# A nanobody against the helical face of a DUF5655 protein

The chemical problem at this site is how to grip a surface with so few handles. The target, a DUF5655 domain-containing protein from Actinomycetota, presents a helical face of alanines and other aliphatic residues, with a histidine and some charged groups around them. A binder has to cover that nonpolar patch while accommodating its polar neighbors.

Target sequence, possibly one domain of the protein: MSVEDYLATAPEHERPVAAALIAHAAGLEEAVVEPVSVGLILKRRSTFVMARTMTRWVSLGISLPRVVADPAPDRKVQQYSSTYHHVWNVRTVDDLLPLLGLVDEAYEADA

Starting nanobody: QVQLVETGGGLVQAGGSLRLSCATSGFTLSRNVNGWYRQAPGKERELVASIFRAGVTIYADSVKGRFTISRDNAKNTISLEMNSLKPDDTAVYYCNILLLGGGSEHNWGQGTQVTVSS

Backbone model:
């Protein structure tokens, strides 16, 4: 499934958020956007962002080299080796925009 | 020193057009997310349109097909072309640059009033 096909078939509540995430990822030269069964992932060396489709929001997972408290994650931060998996519940593009700097940080850390 | 200054607002009849412009200084537009927001009386500020680093644009559903965001990196301007205006588009329109370094930081202009009469 292509990214274009994914957007065309995405639920209405997710489509604007997914489109914005894809738009942002287009500026990350080594990032690959990949549709998966549960949503979208962004990969460089590994998966650094996972956007999971939920009933009425997108569960945005970002793998960072540190624990982030602001904005406060919506799930307990889980450590996996040297990375920390954070989850935010994103309902709108405006919910996503403050997180894009963290997406960049995750991308840079996954060099 | 950084600045964002909106111009081009005003009073226009329904069905009319306006072009908003945002003069910026102290920013590199192509390295950040640029946008237009609006706030009507008694309502929360809402995203209208964004243009991302790679030039990809997104729009609120309420304005798709009627509004066009663009930027001119050489002139440091962000524009919003507004066509087929409706009374519901009446709001203060704000230019925004989202700085992405380190964490995300919104930078706002002062706003320009758009009033659409029936």
């Amino acid at each position: 499934m292509s990214v274009e096909d994914y957007l065309a078939t995405a639920p209405e509540h997710e489509r604007p958020v997914a489109a914005a995430l894809i738009a942002h990822a287009a500026g990350l030269e080594e990032a690959v956007v990949e549709p998966v069964s549960v949503g979208l992932i962004l990969k460089r060396r590994s998966t650094f962002v996972m956007a999971r489709t939920m009933t009425r929001w997108v569960s945005l997972g970002i793998s960072l080299p540190r624990v982030v408290a602001d904005p406060a994650p919506d799930r307990k931060v889980q450590q996996y080796s040297s990375t920390y998996h954070h989850v935010w519940n994103v309902r709108t593009v405006d919910d996503l925009l403050p997180l894009l700097g963290l997406v960049d940080e995750a991308y840079e850390a996954d060099a | 020193q950084v600045q964002l200054v909106e111009t081009g607002g005003g009073l226009v009849q329904a069905g009319g057009s306006l072009r908003l412009s945002c003069a910026t200084s102290g920013f590199t537009l192509s390295r950040n997310v640029n946008g237009w927001y609006r706030q009507a009386p008694g309502k929360e500020r809402e995203l209208v349109a964004s243009i991302f680093r790679a030039g990809v644009t997104i729009y609120a559903d309420s304005v798709k097909g009627r509004f066009t965001i663009s930027r001119d990196n050489a002139k440091n301007t962000i524009s919003l072309e507004m066509n087929s205006l409706k009374p519901d588009d009446t709001a203060v329109y704000y230019c925004n640059i989202l700085l992405l370094g380190g964490g995300s930081e919104h930078n706002w202009g002062q706003g320009t009033q758009v009033t659409v009469s029936s």

Structures and outcomes here are all computed, so every statement about binding rests on a prediction of the interface and none on a measurement. Numbering is sequential along each chain, without an antibody scheme. Every edit is to the binder, and each variant is compared with its parent, the best design up to that point.

## CDR3 and the neighboring CDR2 contacts

The first variant combines L100F and G103R in CDR3. Binder Leu100 rests against the target's own Leu100, while binder Gly103 has no lasting contact. Predicted binding is essentially unchanged, and the parent stays. The new phenylalanine reaches target His24, Leu100 and Gly101, and the arginine forms a salt bridge with target Asp70, but binder Ser104 loses its hydrogen bond to the backbone of target Leu97. Gains and losses may simply cancel.

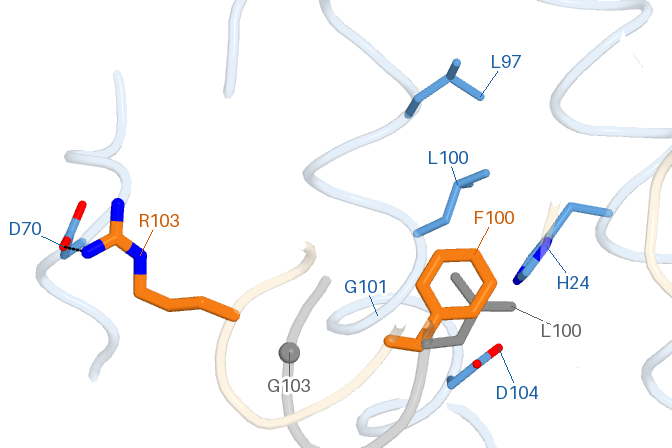
L100F and G103R near target His24, Asp70, Leu100 and Gly101, with old side chains in gray, new ones in orange and target residues in blue. In every panel, a dashed line is a polar contact in that particular model; the discussion ignores those that don't recur across predictions.

F52G comes with S104Y. Phe52, in CDR2, lies across target Ala20, Ala23, His24 and Leu97. Ser104, in CDR3, hydrogen-bonds to the target backbone at Leu97, Pro98 and Gly101 and sits against that proline. The pair is predicted to impair binding severely, and no reliable complex emerges. Removing the ring plausibly leaves a hole, and tyrosine may crowd the serine's niche; either could be responsible.

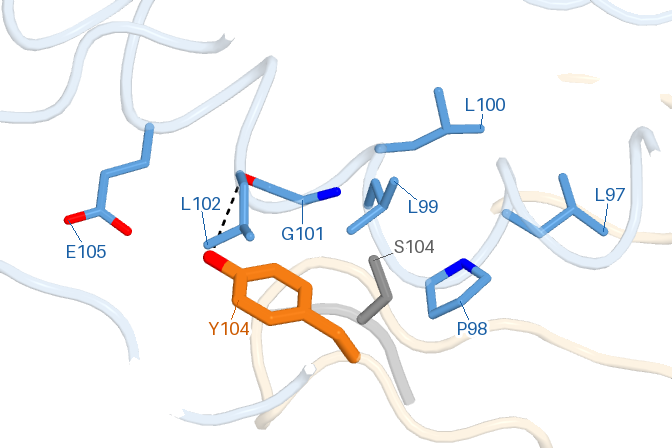
S104Y beside target Leu97, Pro98 and Gly101.

L100G and S104H replace the binder's leucine-to-leucine contact and the same backbone-binding serine. This is computed to be strongly unfavorable. The glycine only grazes target Leu100 and Gly101, the histidine finds no stable partner, and binder His106 leaves target Leu97. CDR3 appears to loosen as a whole.

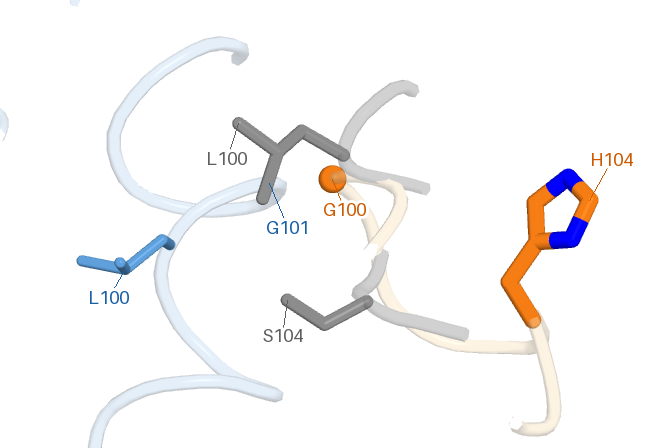
S104H and L100G near target Leu100 and Gly101, with the old binder laid onto the new pose.

V56Y and S104M alter CDR2's Val56, which touches target Ala23, and again the serine beside target Pro98. A large loss of binding is predicted. The variant cannot be placed with confidence, so any explanation is tentative, but both side chains grow and methionine has no hydroxyl to offer the target backbone.

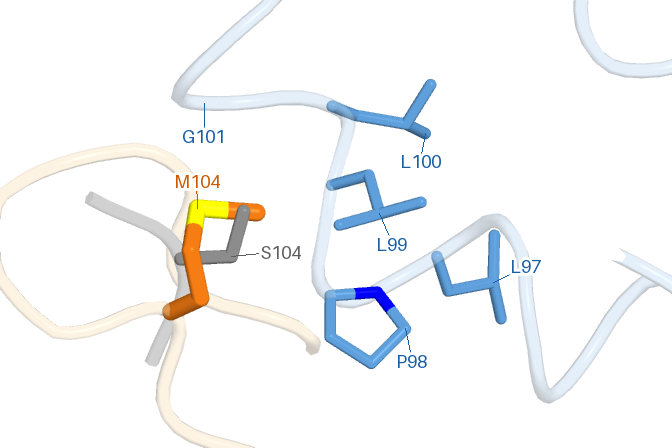
S104M next to target Leu97, Pro98 and Gly101.

F52S with S104N changes the ring over target Ala20, Ala23, His24 and Leu97 along with that serine. The result is computed to be highly unfavorable, and the binding geometry is uncertain. Asparagine can still hydrogen-bond, though with a different reach, while a small polar residue at binder position 52 would cover little of the nonpolar patch.

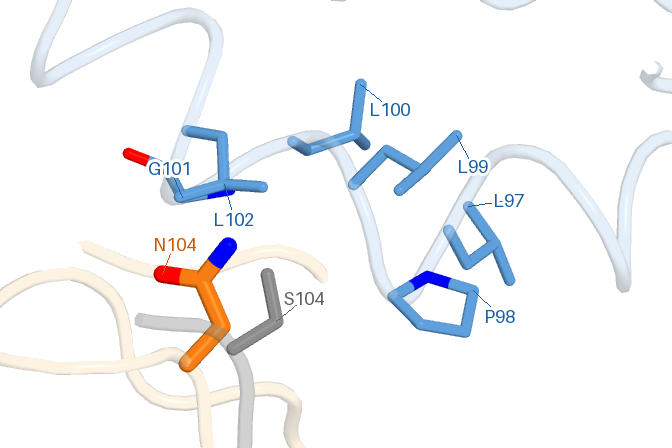
S104N near target Leu97, Pro98 and Gly101, with the variant laid onto the earlier design's pose.

L100N and S104H revisit the binder residues facing target Leu100 and the backbone around target Pro98. Together they are predicted to impair binding greatly. Yet the asparagine hydrogen-bonds to target Asp104, the histidine touches target Pro98 and bonds to its backbone, and framework Tyr37 settles against target Asp94. These gains apparently cannot repay the lost leucine contact, the serine's other bonds and binder His106's hold on target Leu97.

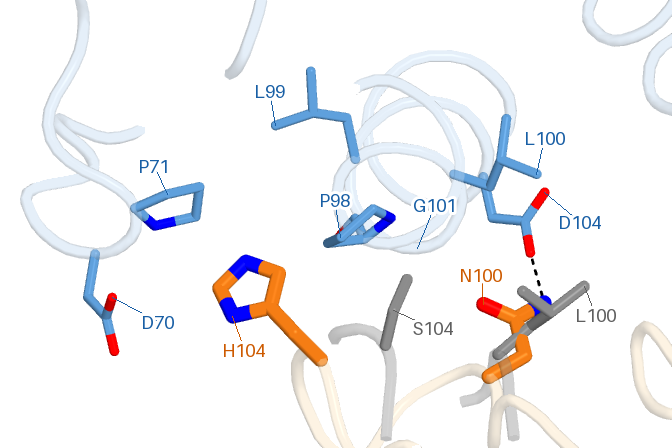
S104H and L100N near target Pro98, Leu100 and Asp104.

L100T and G103N replace the leucine against target Leu100 and the contact-free glycine nearby. The pair is computed to be unfavorable. Threonine only brushes target Gly101 and Asp104, and the asparagine engages nothing consistently. The shorter, more polar threonine probably fails to reach the target leucine that both leucine and phenylalanine can touch.

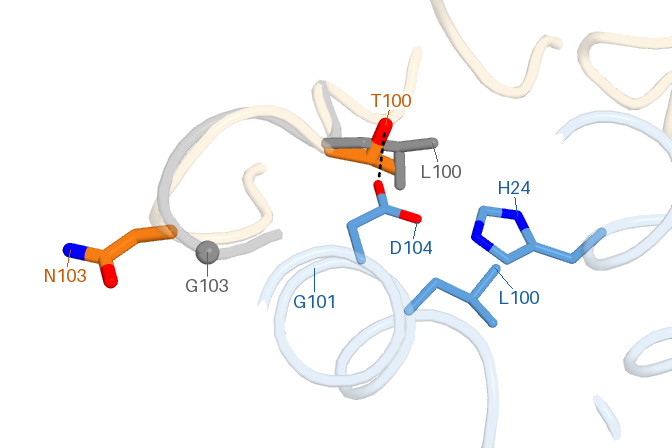
L100T and G103N near target Leu100, Gly101 and Asp104.

## CDR2 over the alanine-rich helix

F52L and L100I change the ring over target Ala20, Ala23, His24 and Leu97 and the leucine against target Leu100. The prediction is a severe impairment of binding, with no trustworthy arrangement of the two proteins. Since both replacements are hydrophobic, shape seems to matter too: leucine lacks a flat face, and isoleucine branches closer to the backbone.

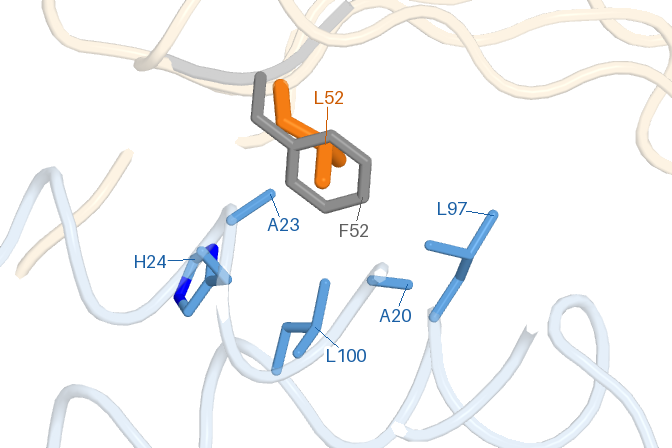
F52L among target Ala20, Ala23, His24 and Leu97.

F52H is paired with A54F, which replaces a CDR2 alanine touching target Ala26. This variant is computed to be very unfavorable and does not dock convincingly. Histidine keeps a ring but puts polar nitrogens over nonpolar surface, and phenylalanine may not fit where a methyl group did.

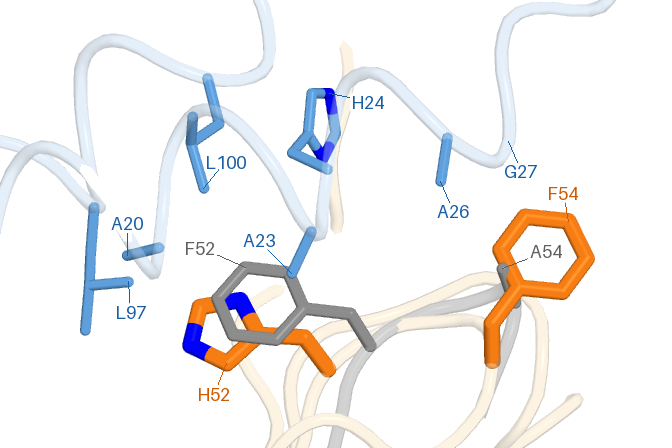
F52H and A54F near target Ala20, Ala23, His24 and Ala26.

I58A, on its own, trims a CDR2 side chain that contacts target Ala20 and Val93. It is predicted to impair binding sharply. The alanine no longer holds contact with the target, and over in CDR3, Ser104 loses its bond to the backbone of target Leu97. The isoleucine's bulk probably helps seat the nanobody across both helices.

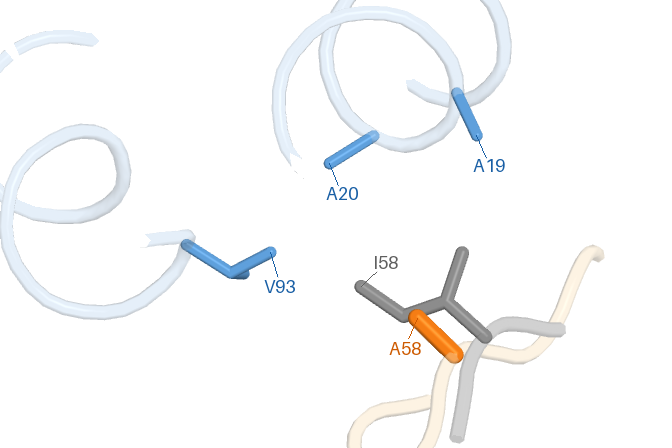
I58A facing target Ala19, Ala20 and Val93.

R53I and I58G replace that isoleucine and CDR2's Arg53, which hydrogen-bonds to target His24 and forms a salt bridge with target Asp104. The combination is computed to be strongly unfavorable, leaving the complex poorly defined. Given the alanine result, glycine at binder position 58 could suffice to explain this, and the new isoleucine can make neither of the arginine's polar bonds.

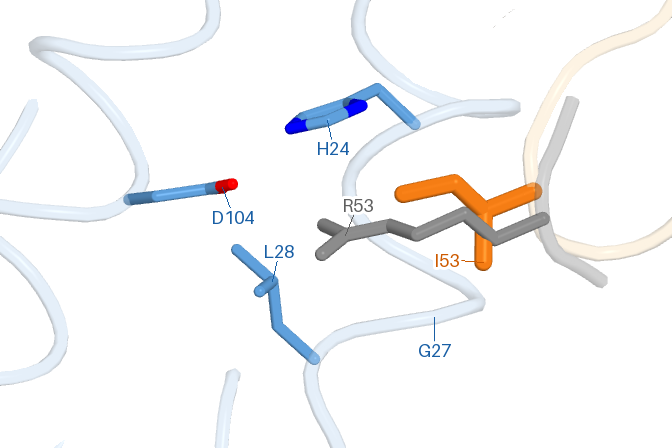
R53I near target His24 and Asp104.

R53N changes only the arginine linking target His24 and Asp104. It is predicted to impair binding. The asparagine makes just a glancing contact with the histidine, and the salt bridge is gone. Polarity alone seems insufficient where arginine supplies both length and positive charge.

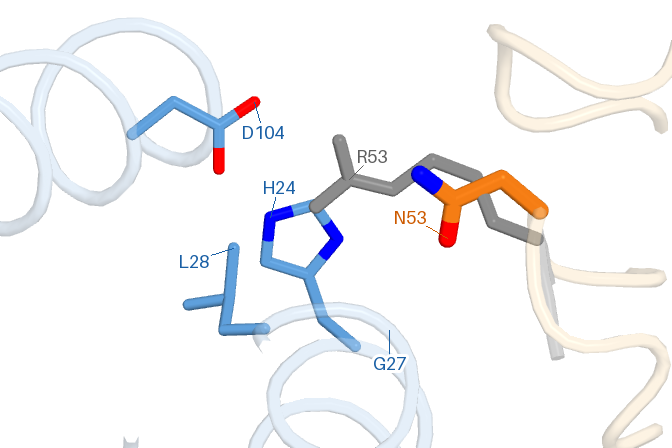
R53N beside target His24 and Asp104.

R53Q and L100D alter the same arginine and the binder leucine resting on target Leu100. Their computed effect is heavily unfavorable, and no dependable model of the complex results. Electrostatics offers a likely reason: a positive charge disappears and a negative one arrives, both in the vicinity of target Asp104.

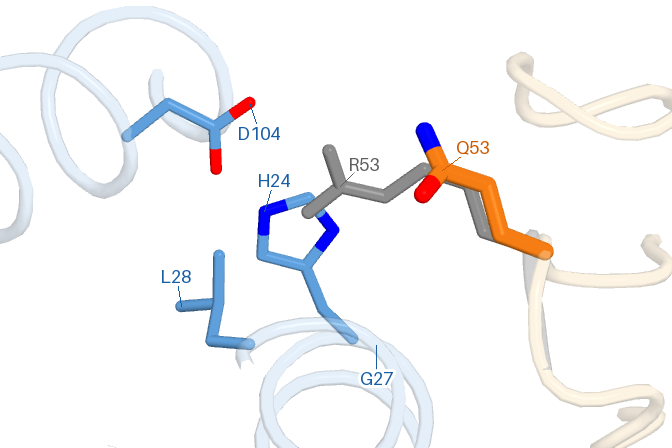
R53Q near target His24 and Asp104, with the variant laid onto the earlier design's pose.

## The base of CDR3 and the CDR1 side

L99V and H106R both fall in CDR3, where Leu99 has no regular target contact and His106 leans on target Leu97. The pair is predicted to improve binding and becomes the parent. Arg106 forms a salt bridge with target Asp94 and hydrogen-bonds to its backbone, while binder Val99 stays clear of the target and binder Ser104 gives up its bond to target Leu97. The arginine's double attachment is the likelier cause, although neither edit is tested alone.

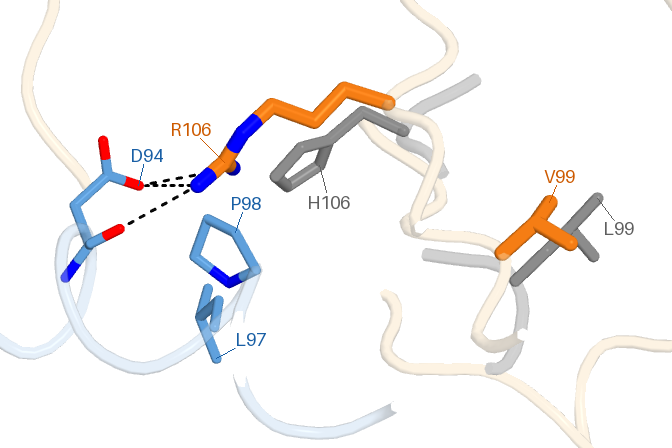
H106R and L99V near target Asp94, Leu97 and Pro98.

T28I and V56Y change a CDR1 threonine that does not engage the target and the CDR2 valine on target Ala23. Binding is predicted to be greatly impaired. Binder Ile28 remains out of contact, while the tyrosine touches target Ala23 and Ala26. The contacts do not explain the loss, though both variants carrying this tyrosine fare poorly, so its bulk is suspect.

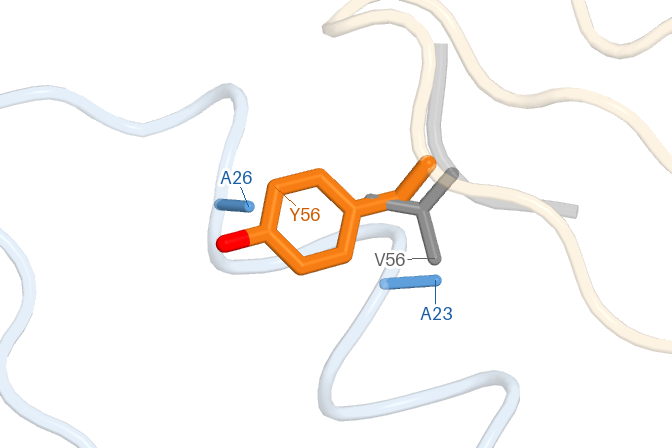
V56Y against target Ala23 and Ala26.

V33I adds one carbon to a CDR1 residue that skims target Leu97 and Leu100. This single edit is computed to be favorable and is carried forward. The isoleucine still meets both leucines only lightly and now also grazes target His24. It may fill a small gap or support neighboring binder side chains.

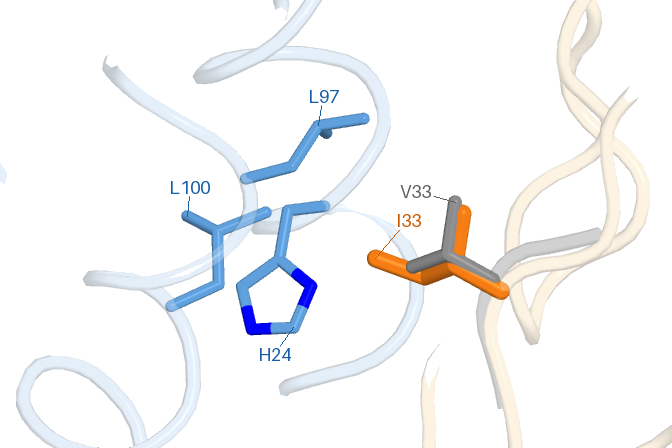
V33I near target His24, Leu97 and Leu100.

## CDR3 along target Asp94, Leu97 and Pro98

L98I and R106K replace binder Leu98, which contacts target Leu97, and the arginine attached to target Asp94. A large impairment of binding is predicted, so the parent stands. Isoleucine keeps the leucine contact and lysine keeps the salt bridge, but the bond to the aspartate's backbone disappears, as does binder Ser104's bond to target Pro98. Lysine may be unable to serve two partners as a guanidinium can, though the isoleucine's branching could also disturb the loop.

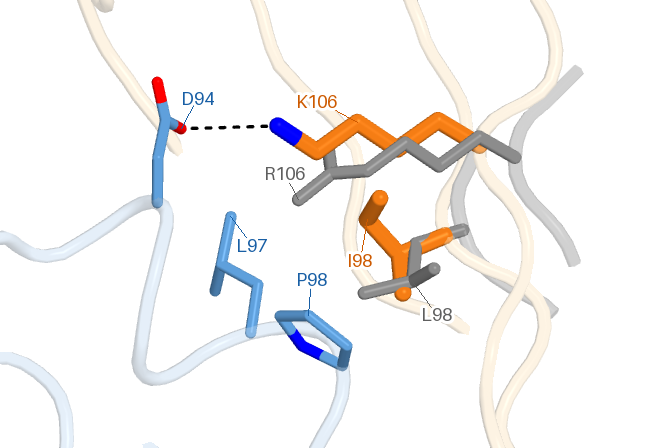
R106K and L98I near target Asp94, Leu97 and Pro98.

L98F and G102P change that leucine on target Leu97 and a CDR3 glycine that faintly touches target Arg66 and Leu102. The variant is computed to be favorable, and both edits are kept. Binder Phe98 covers target Leu97 and Pro98, while the new proline has no persistent contact. Framework Asp61 gains a salt bridge with target Arg15, and binder Ser104 loses both its bond to and its contact with target Pro98. The ring may take over that surface and the proline may stiffen the loop, but their contributions cannot be separated.

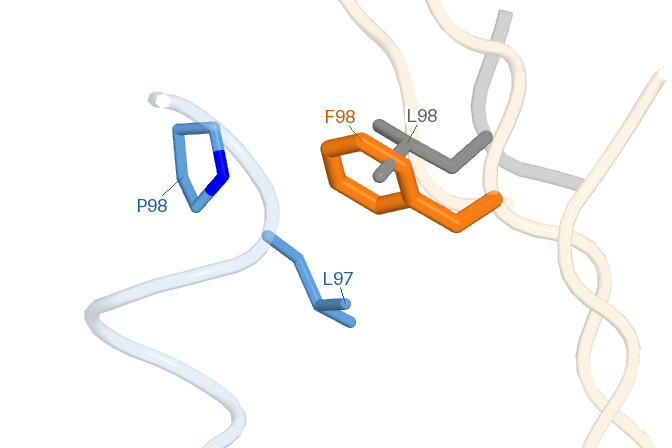
L98F beside target Leu97 and Pro98.

## The assembled interface

This last variant is the best overall. It carries V33I, L98F, L99V, G102P and H106R, has a confidently modelled interface, and is predicted to bind far better than the starting nanobody.

Final sequence: QVQLVETGGGLVQAGGSLRLSCATSGFTLSRNINGWYRQAPGKERELVASIFRAGVTIYADSVKGRFTISRDNAKNTISLEMNSLKPDDTAVYYCNIFVLGPGSERNWGQGTQVTVSS

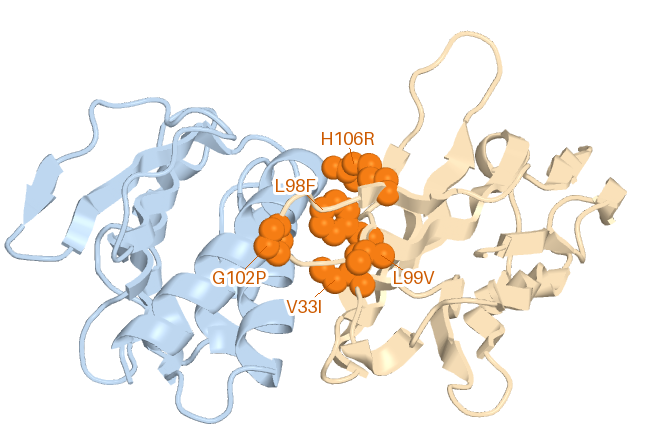
The whole final complex, with the target in pale blue, the binder in pale orange and side chains that differ from the start as orange spheres.

## What this target wants from a binder

The predictions favor closely fitted hydrophobic side chains over the helices. Binder Ile58 needs its bulk to span target Ala19, Ala20 and Val93, and isoleucine is preferred to valine at binder position 33. Evidence from paired edits points to phenylalanine at binder positions 52 and 98, leucine or perhaps phenylalanine at 100, and compact residues at 54 and 56.

Around that core, they favor arginines that each make two kinds of bond: binder Arg53 with target His24 and Asp104, and binder Arg106 with the side chain and backbone of target Asp94. The framework contributes Tyr37 on target Asp94, Leu47 on target Val93 and Asp61 by target Arg15, although that aspartate also lies near the like charge of target Glu12. None of these framework positions is varied here.

The changes to avoid are shrinking the hydrophobic contacts or making them polar, replacing either arginine with a shorter side chain, and probably adding negative charge near target Asp104. Enlarging binder Ser104 also warrants caution, though it is never edited alone and the best design sheds its contacts with target Leu97 and Pro98. Extra contacts do not guarantee better predicted binding; the predictions favor additions that leave the hydrophobic core and its flanking salt bridges in place.